# Designing a nanobody against 7,8-dihydroneopterin aldolase

The target was 7,8-dihydroneopterin aldolase from Bacillaceae.

Target sequence: MDKIHVKGMKFYGYHGLYPEENKLGQRYIVHLTIETDLSKAGKTDHMDNSIDYGRIYEVTKEIVEGRARKLVEALAEDIASQLFHAFPTINGINVEIEKPEAPIPGQFDAVGVEIYRENPL

Starting nanobody, numbered sequentially along the chain: QVQLVETGGGLVQPGGSLKLSCAASGSNIRFYFMGWYRQAPGKQRELVATMSYRGGTYSEDSVKGRFTISRDNAKNTVYLQMNSLKPEDTAVYYCNAFDYGFGRERYWGQGTQVTVSS

The two are predicted to dock like this:
């Protein structure tokens, strides 16, 4: 399956179970791998047959910088769900969320989650 | 295992200032979210101010602009500078160290009384 990559999207959010996370916030890095057929866009050289990277970024930003979630797993699910809604031609989405500012300084580059979802439709 | 000892509480007139200190031993404060909580009689313990191990700070709206959290890593000590004190600030103030990384443990001091009264 052909793929679109949107890597290293940087956001600031207030997600988490603890008041310190909800009040201080922290940086989040989101990496997307989107499975979709790119052959028509490639053959026709028309943007109407592809998916705008800018729109993918805006949908993702709206979710990550929107209401706080308790779990990053829920954040990742919402990103996948909203992208399927916005772009019904997506076949599958890999969502990776990193928290590079985890409170274990010097021991990790980041902690986070990675999920894969197929289009439910 | 971090042990926390608060000092600097006392009786102060409205509009006055106090500086609370929280001396830590047994571990380095840079590995924790450090914070101050307070508990007024008959109320639940509430977050007043917190500081991340990278130095980002937060203060509750009711104390914002009046209370400042800070730290001295060399002395392994966290401070709460309290200015423009009001009777509503009367409470026992607790230092807290939160180990988010492992075990999600919270460590508390014994508290120091702050009383704002004429």
């Amino acid at each position: 399956m052909d793929k679109i990559h949107v890597k290293g999207m940087k956001f600031y959010g207030y997600h988490g179970l603890y008041p310190e996370e909800n009040k201080l916030g922290q940086r989040y890095i989101v990496h997307l791998t989107i499975e979709t057929d790119l052959s028509k866009a490639g053959k026709t050289d028309h943007m109407d047959n592809s998916i705008d990277y800018g729109r993918i970024y805006e949908v993702t930003k709206e979710i990550v910088e929107g209401r706080a979630r308790k779990l990053v797993e829920a954040l990742a699910e919402d990103i996948a769900s909203q992208l399927f809604h916005a772009f019904p031609t997506i076949n599958g989405i890999n969502v990776e969320i990193e928290k590079p500012e985890a409170p274990i300084p010097g021991q990790f580059d980041a902690v986070g989650v990675e999920i894969y979802r197929e289009n439910p439709l | 295992q971090v042990q926390l000892v608060e000092t600097g509480g006392g009786l102060v007139q409205p509009g006055g200032s106090l500086k609370l200190s929280c001396a830590a031993s047994g571990s380095n404060i840079r590995f924790y979210f450090m914070g101050w909580y307070r508990q007024a009689p008959g109320k639940q313990r509430e977050l007043v101010a917190t500081m991340s191990y990278r130095g980002g700070t937060y203060s509750e709206d009711s104390v914002k602009g009046r209370f400042t959290i800070s730290r001295d890593n060399a002395k392994n000590t966290v401070y709460l500078q309290m200015n423009s004190l009001k009777p509503e600030d009367t409470a026992v103030y607790y230092c807290n160290a939160f180990d988010y990384g492992f075990g999600r443990e919270r460590y508390w001091g014994q508290g120091t009384q702050v009383t704002v009264s004429s």

The structures and binding effects described here, however plausible, were computed rather than measured.

## Candidate 1

For the p.Thr50Leu/p.Ser52Phe/p.Tyr100Ile variant, predicted binding deteriorated relative to the starting nanobody. Neither molecule could be placed reliably on the target, so no contact explained the cost of these more hydrophobic side chains in CDR2 and CDR3.

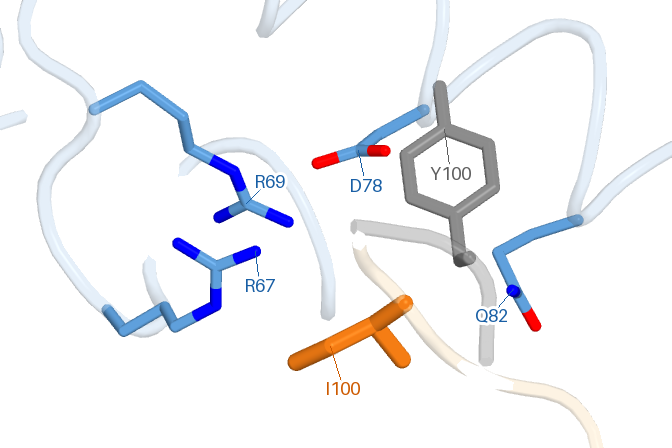
Replacement p.Tyr100Ile, with the earlier binder superposed on the new pose, the old side chain gray, the new one orange, and target Arg67, Arg69, Asp78 and Gln82 blue. Each close-up shows one of several predicted models, with close polar atoms joined by dashes; only those that persist from model to model count as bonds in the text.

## Candidate 2

What p.Ser52Asn produced was essentially unaltered predicted binding. Exchanging a hydroxyl for an amide in CDR2 left the binding mode unresolved, and the starting nanobody remained the current lead.

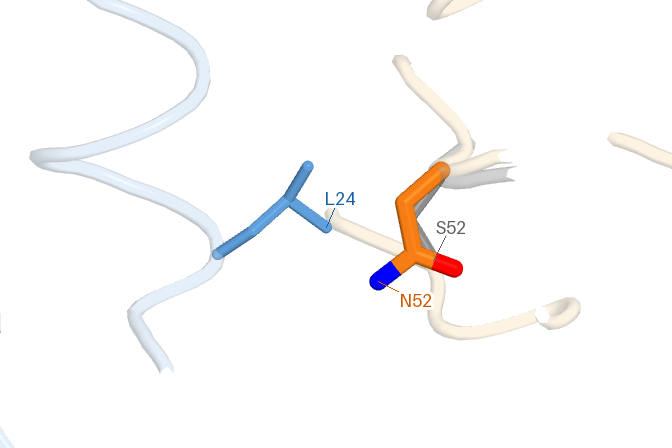
Replacement p.Ser52Asn with target Leu24.

## Candidate 3

The combination p.Phe98Val/p.Tyr100Ala/p.Arg106Leu weakened computed affinity. It stripped two aromatic rings and a positive charge from CDR3, but without a trustworthy complex the loss could not be traced to any of them.

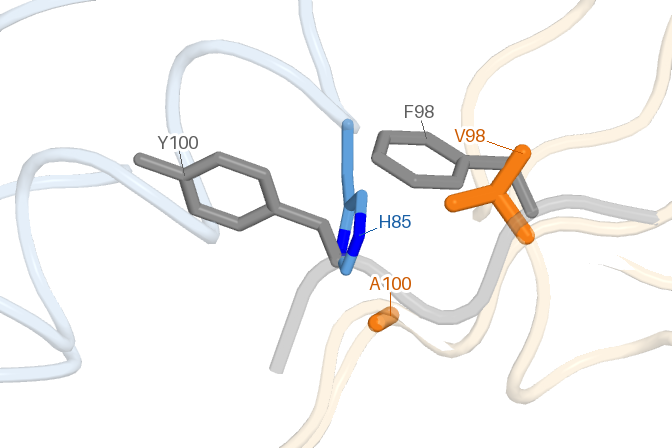
Replacements p.Phe98Val/p.Tyr100Ala with target His85, the earlier binder superposed on the new pose.

## Candidate 4

Modelling p.Phe33Gly/p.Met51Tyr/p.Tyr53Met suggested poorer binding. CDR1 lost a ring, and a methionine and a tyrosine traded places in CDR2. The nanobody's position stayed uncertain, as did the reason for the decline.

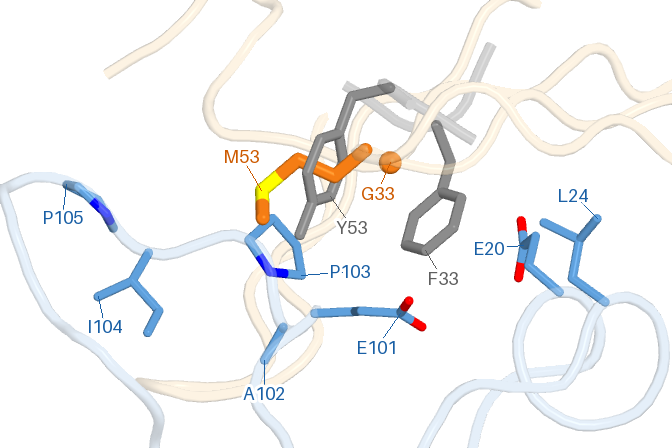
Replacements p.Phe33Gly/p.Tyr53Met with target Glu20, Leu24 and Glu101 through Pro105.

## Candidate 5

For the p.Arg104Glu variant, binding was predicted to deteriorate. This charge reversal in CDR3 yielded no dependable contacts to interpret, and the starting sequence was kept.

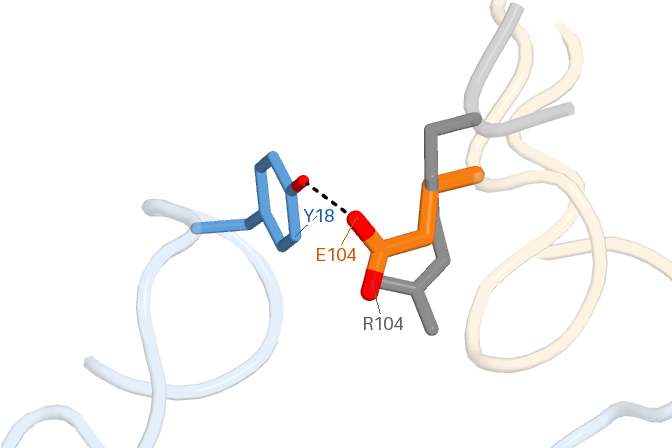
Replacement p.Arg104Glu with target Tyr18.

## Candidate 6

The result of p.Tyr53Val was much the same computed binding. A small branched side chain in place of the CDR2 ring did not settle the nanobody's orientation, and it was not adopted.

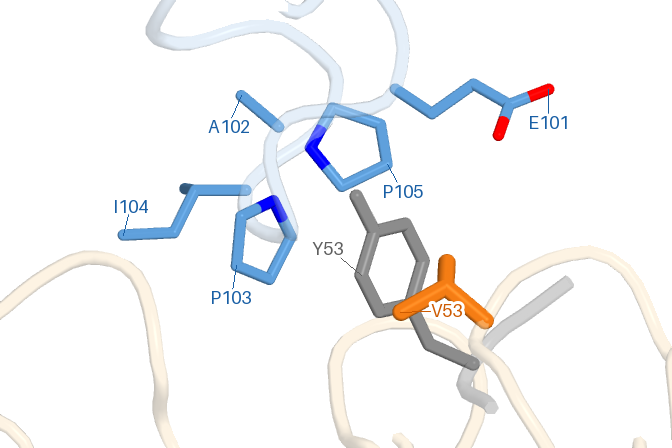
Replacement p.Tyr53Val with target Glu101 through Pro105.

## Candidate 7

The combination p.Asp99Asn/p.Tyr100Leu/p.Arg104Glu greatly improved predicted affinity and became the current lead. A credible complex appeared for the first time, with CDR3 lying against target loops. Binder Asn99 rested on target Pro105, and binder Glu104 on target Tyr18. Binder Leu100 met target Tyr18 and Pro103 and formed a main-chain hydrogen bond with the backbone of that proline.

Leucine plausibly suited the nonpolar faces of those rings, and a neutral amide may have been easier to shield from water than aspartate. Still, no single replacement could take the credit. On its own, p.Arg104Glu had been unfavorable, so it either depended on its partners or was carried by them.

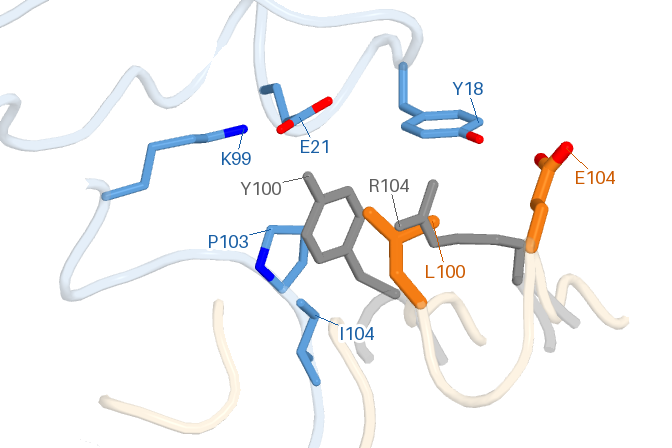
Replacements p.Tyr100Leu/p.Arg104Glu with target Tyr18, Glu21, Lys99, Pro103 and Ile104.

## Candidate 8

Calculations on p.Arg54Gly suggested better binding, and it joined the current lead. In CDR2, the arginine had only grazed target Pro100 and Glu101, and glycine made no persistent contact. The gain therefore had no direct explanation at the interface, though shedding a long, little-used side chain or freeing the loop's backbone may have helped.

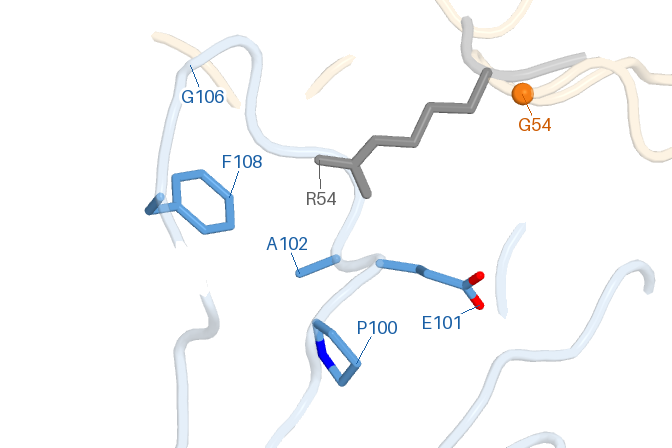
Replacement p.Arg54Gly with target Pro100, Glu101, Ala102, Gly106 and Phe108.

## Candidate 9

For the p.Asn99Tyr variant, modelled binding deteriorated sharply. The asparagine had sat against target Pro105, whereas with tyrosine the nanobody no longer had a well-defined position. The large ring was probably hard to accommodate in this part of CDR3.

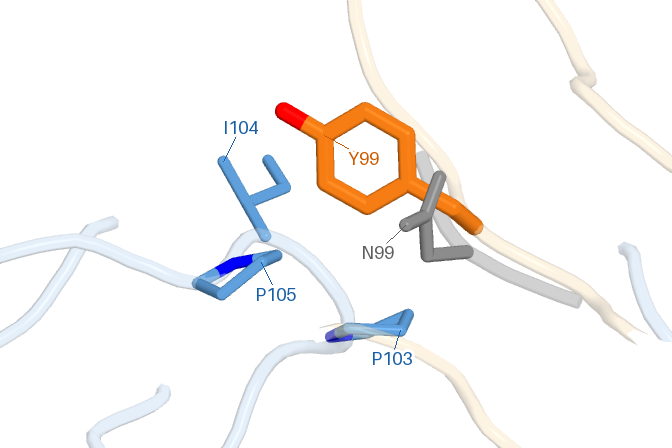
Replacement p.Asn99Tyr with target Pro103, Ile104 and Pro105.

## Candidate 10

What p.Ser52Asn produced in the current lead was tighter predicted binding, and it was carried forward. Serine and asparagine both merely brushed target Leu24, so the contacts did not account for the difference. The same replacement had been neutral in the starting nanobody, which suggested that its value depended on the rest of the interface being in place.

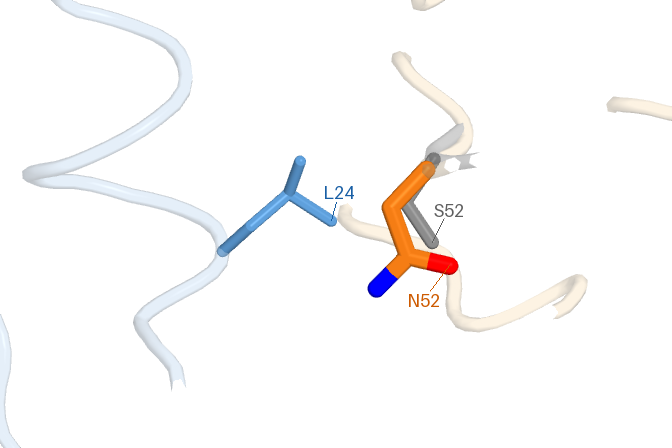
Replacement p.Ser52Asn with target Leu24.

## Candidate 11

The combination p.Thr50Met/p.Tyr53Ile/p.Glu104Trp weakened predicted affinity. Binder Met50 kept threonine's contacts with target Glu20 and Leu24 and added Lys23. Binder Ile53 held target Pro103 but lost Ile104, which tyrosine had reached, while binder Trp104 stayed against target Tyr18.

Elsewhere, binder Phe33 gained target Glu21, and binder Asn52 hydrogen-bonded to target Tyr12 and settled onto Leu24. However, the hydrogen bond from framework Tyr37 to target Glu20 disappeared. The new contacts apparently did not make up for those lost, although the replacements could not be judged separately.

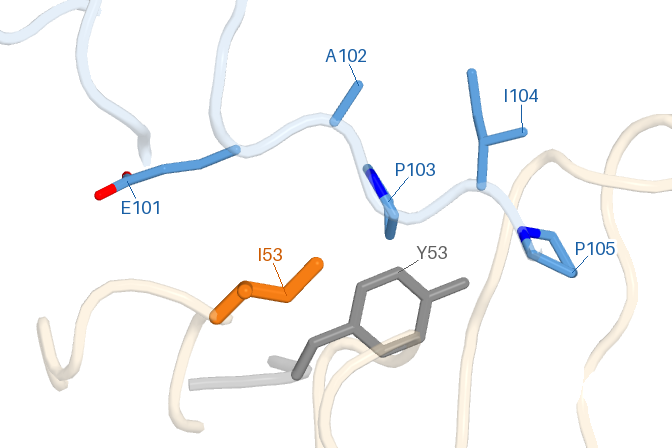
Replacement p.Tyr53Ile with target Glu101 through Pro105.

## Candidate 12

Modelling p.Tyr53Asn/p.Asn99Glu/p.Gly101Ala pointed to poorer binding. Binder Asn53 gave up tyrosine's contacts with target Pro103 and Ile104, instead lying against target Glu101 and hydrogen-bonding to its backbone. In CDR3, Glu99 still met target Pro105, while Ala101 lost glycine's faint contact with that residue.

Binder Phe31 gained target Gly106, and binder Phe33 gained target Glu21 and Gln26. Meanwhile, target Glu20 lost its hydrogen bond to binder Tyr37 and its contact with binder Thr50, and target Lys23 parted from framework Leu47. A loosened hold on these helical residues was a plausible cause.

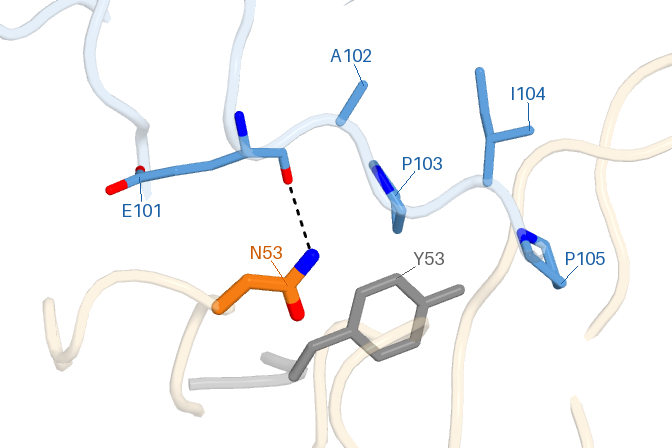
Replacement p.Tyr53Asn with target Glu101 through Pro105.

## Candidate 13

For the p.Thr50Tyr variant, expected binding fell steeply. The CDR2 threonine had fitted against target Glu20 and Leu24, and with tyrosine no reliable complex emerged. Space against the helix was probably limited: flexible methionine had preserved a defined complex, albeit in a poorer candidate, whereas the rigid ring did not.

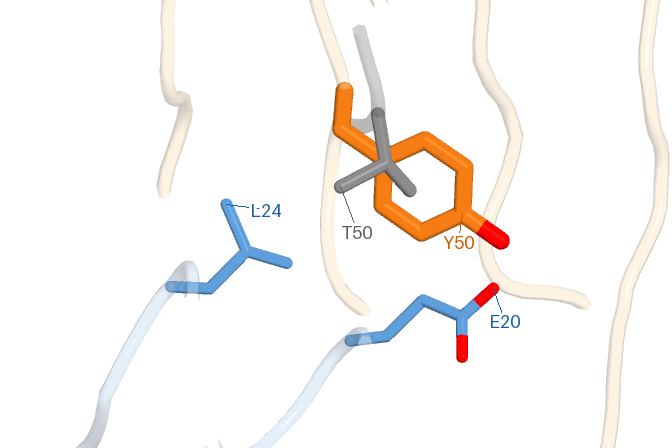
Replacement p.Thr50Tyr with target Glu20 and Leu24.

## Candidate 14

The result of p.Phe33Leu/p.Tyr53Gly/p.Tyr58His was much weaker computed binding. Binder Phe33 had bridged the target's helix and loop, touching Glu20, Leu24 and Pro103. Binder Tyr53 had covered target Pro103 and Ile104, and binder Tyr58 had covered target Lys23 and Leu24. The variant could not be positioned with any certainty, probably because so much aromatic surface was removed at once.

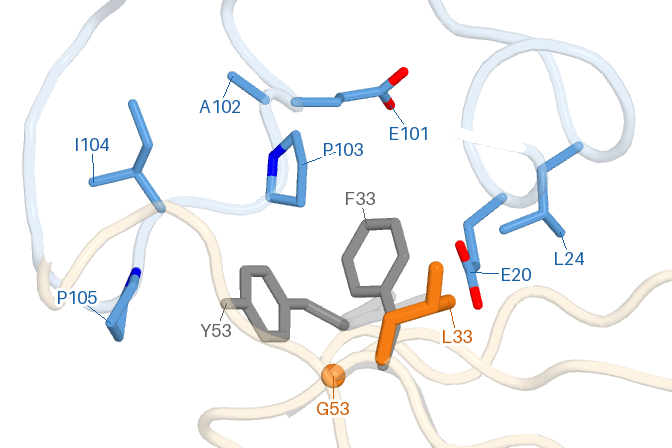
Replacements p.Phe33Leu/p.Tyr53Gly superposed on the earlier pose, with target Glu20, Leu24 and Glu101 through Pro105.

## Candidate 15

The combination p.Tyr53Asn/p.Asn99Pro/p.Leu100Gly severely weakened predicted affinity. The outgoing residues had together covered target Tyr18 and Pro103 through Pro105, and no clear binding mode survived their removal. Besides the lost packing, adjacent proline and glycine may have reshaped CDR3 and disturbed its backbone hydrogen bond to target Pro103.

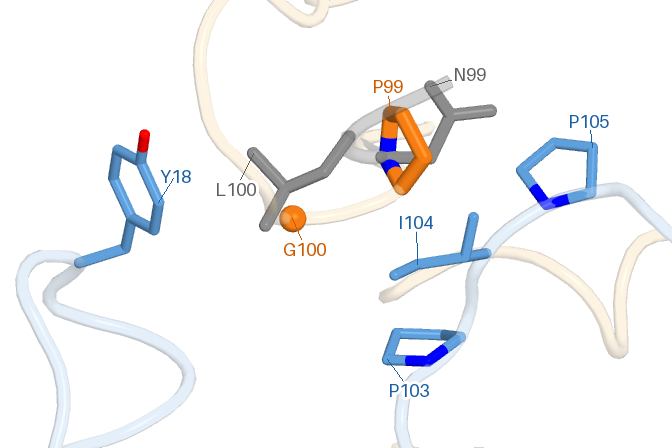
Replacements p.Asn99Pro/p.Leu100Gly with target Tyr18, Pro103, Ile104 and Pro105.

## Candidate 16

Calculations on p.Phe33Tyr/p.Phe98Arg/p.Leu100Ser suggested far poorer binding. Binder Phe98 had lain against target Tyr18, Glu20 and Pro103, and binder Phe33 and Leu100 had converged on the same proline. The variant had no convincing placement, perhaps because hydroxyls and a charge were costly to bury in this largely nonpolar cluster.

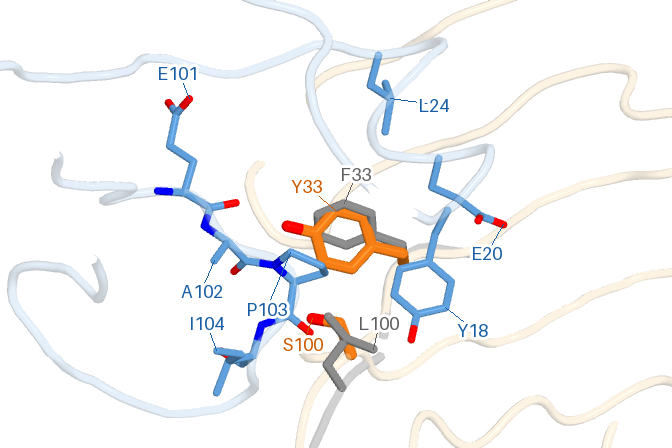
Replacements p.Phe33Tyr/p.Leu100Ser superposed on the earlier pose, with target Tyr18, Glu20, Leu24 and Glu101 through Ile104.

## Candidate 17

For the p.Leu100Gln variant, predicted binding declined. Glutamine kept leucine's contacts with target Tyr18 and Pro103, preserved the backbone hydrogen bond, and even reached target Ile104. Lost contacts thus offered no explanation. More likely, the amide paid a price for leaving water without finding a hydrogen-bonding partner on the target.

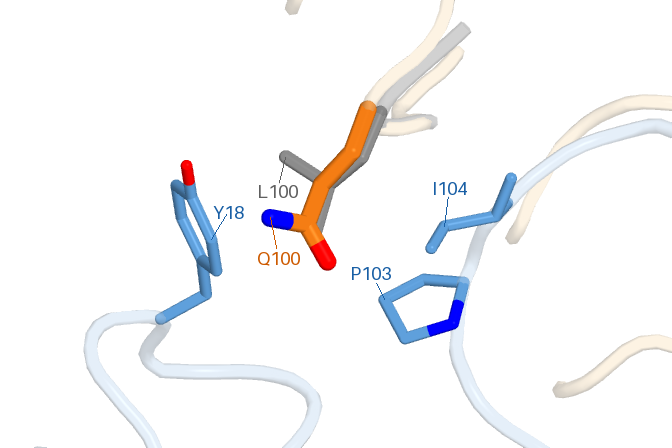
Replacement p.Leu100Gln with target Tyr18, Pro103 and Ile104.

## Candidate 18

What p.Arg106Lys produced was far weaker modelled binding. The CDR3 arginine had formed a salt bridge with target Glu20, and with lysine the whole complex became uncertain. Positive charge alone seemed insufficient, and the reach and flat, multiple-donor geometry of the guanidinium group probably mattered.

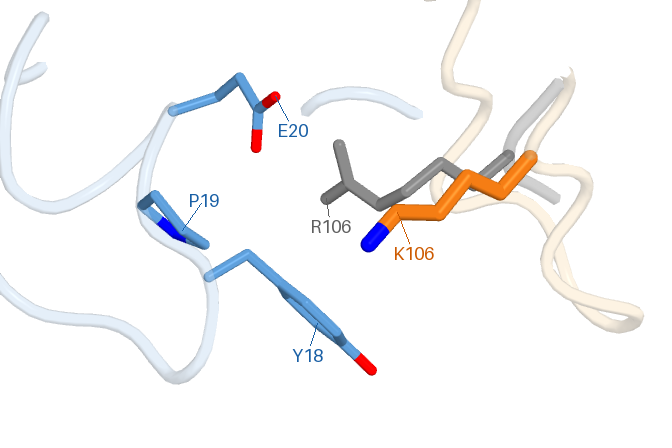
Replacement p.Arg106Lys superposed on the earlier pose, with target Tyr18, Pro19 and Glu20.

## The final design and what the target favors

The best design was candidate 10, carrying p.Ser52Asn/p.Arg54Gly/p.Asp99Asn/p.Tyr100Leu/p.Arg104Glu. Its predicted binding was far better than that of the starting nanobody, though its interface was modelled with only moderate confidence.

Final sequence: QVQLVETGGGLVQPGGSLKLSCAASGSNIRFYFMGWYRQAPGKQRELVATMNYGGGTYSEDSVKGRFTISRDNAKNTVYLQMNSLKPEDTAVYYCNAFNLGFGEERYWGQGTQVTVSS

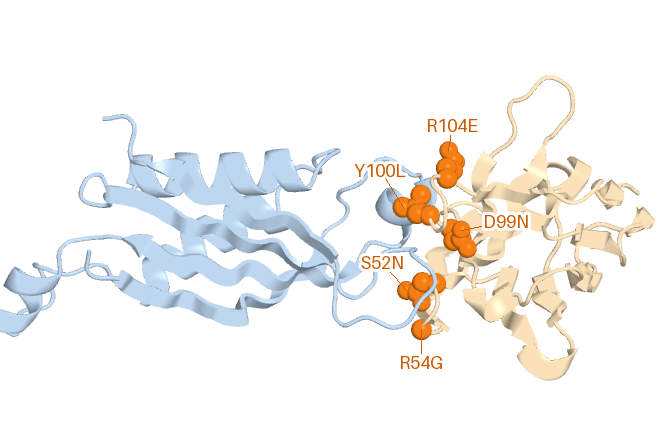
The final complex, with the target pale blue, the binder pale orange and the side chains that differ from the start as orange spheres.

The predictions favored a binder that spanned the target's helical Pro19, Glu20, Lys23 and Leu24 and its loop residues Tyr18 and Pro103 through Pro105. Aromatic and aliphatic side chains carried much of this interface. Binder Phe33, Tyr53, Phe98 and Leu100 gathered around target Pro103, binder Phe31 met target Pro105, and binder Leu47 and Tyr58 lay along the helix. The polar anchors were binder Arg106 and Tyr37 on target Glu20, together with the backbone hydrogen bond from binder Leu100 to target Pro103.

Single replacements in the binder gave the clearest preferences: arginine over lysine at 106, nonpolar leucine over glutamine at 100, and compact threonine at 50 and asparagine at 99 over tyrosine. Once the interface had formed, glycine at 54 and asparagine at 52 also helped, despite making little contact. The predictions argued against bulky rings at 50 or 99 and, on the evidence of combined replacements only, against thinning the aromatic cluster or making it polar. Extra contacts brought no predicted advantage in candidates that also lost the Tyr37 hydrogen bond from the binder to target Glu20.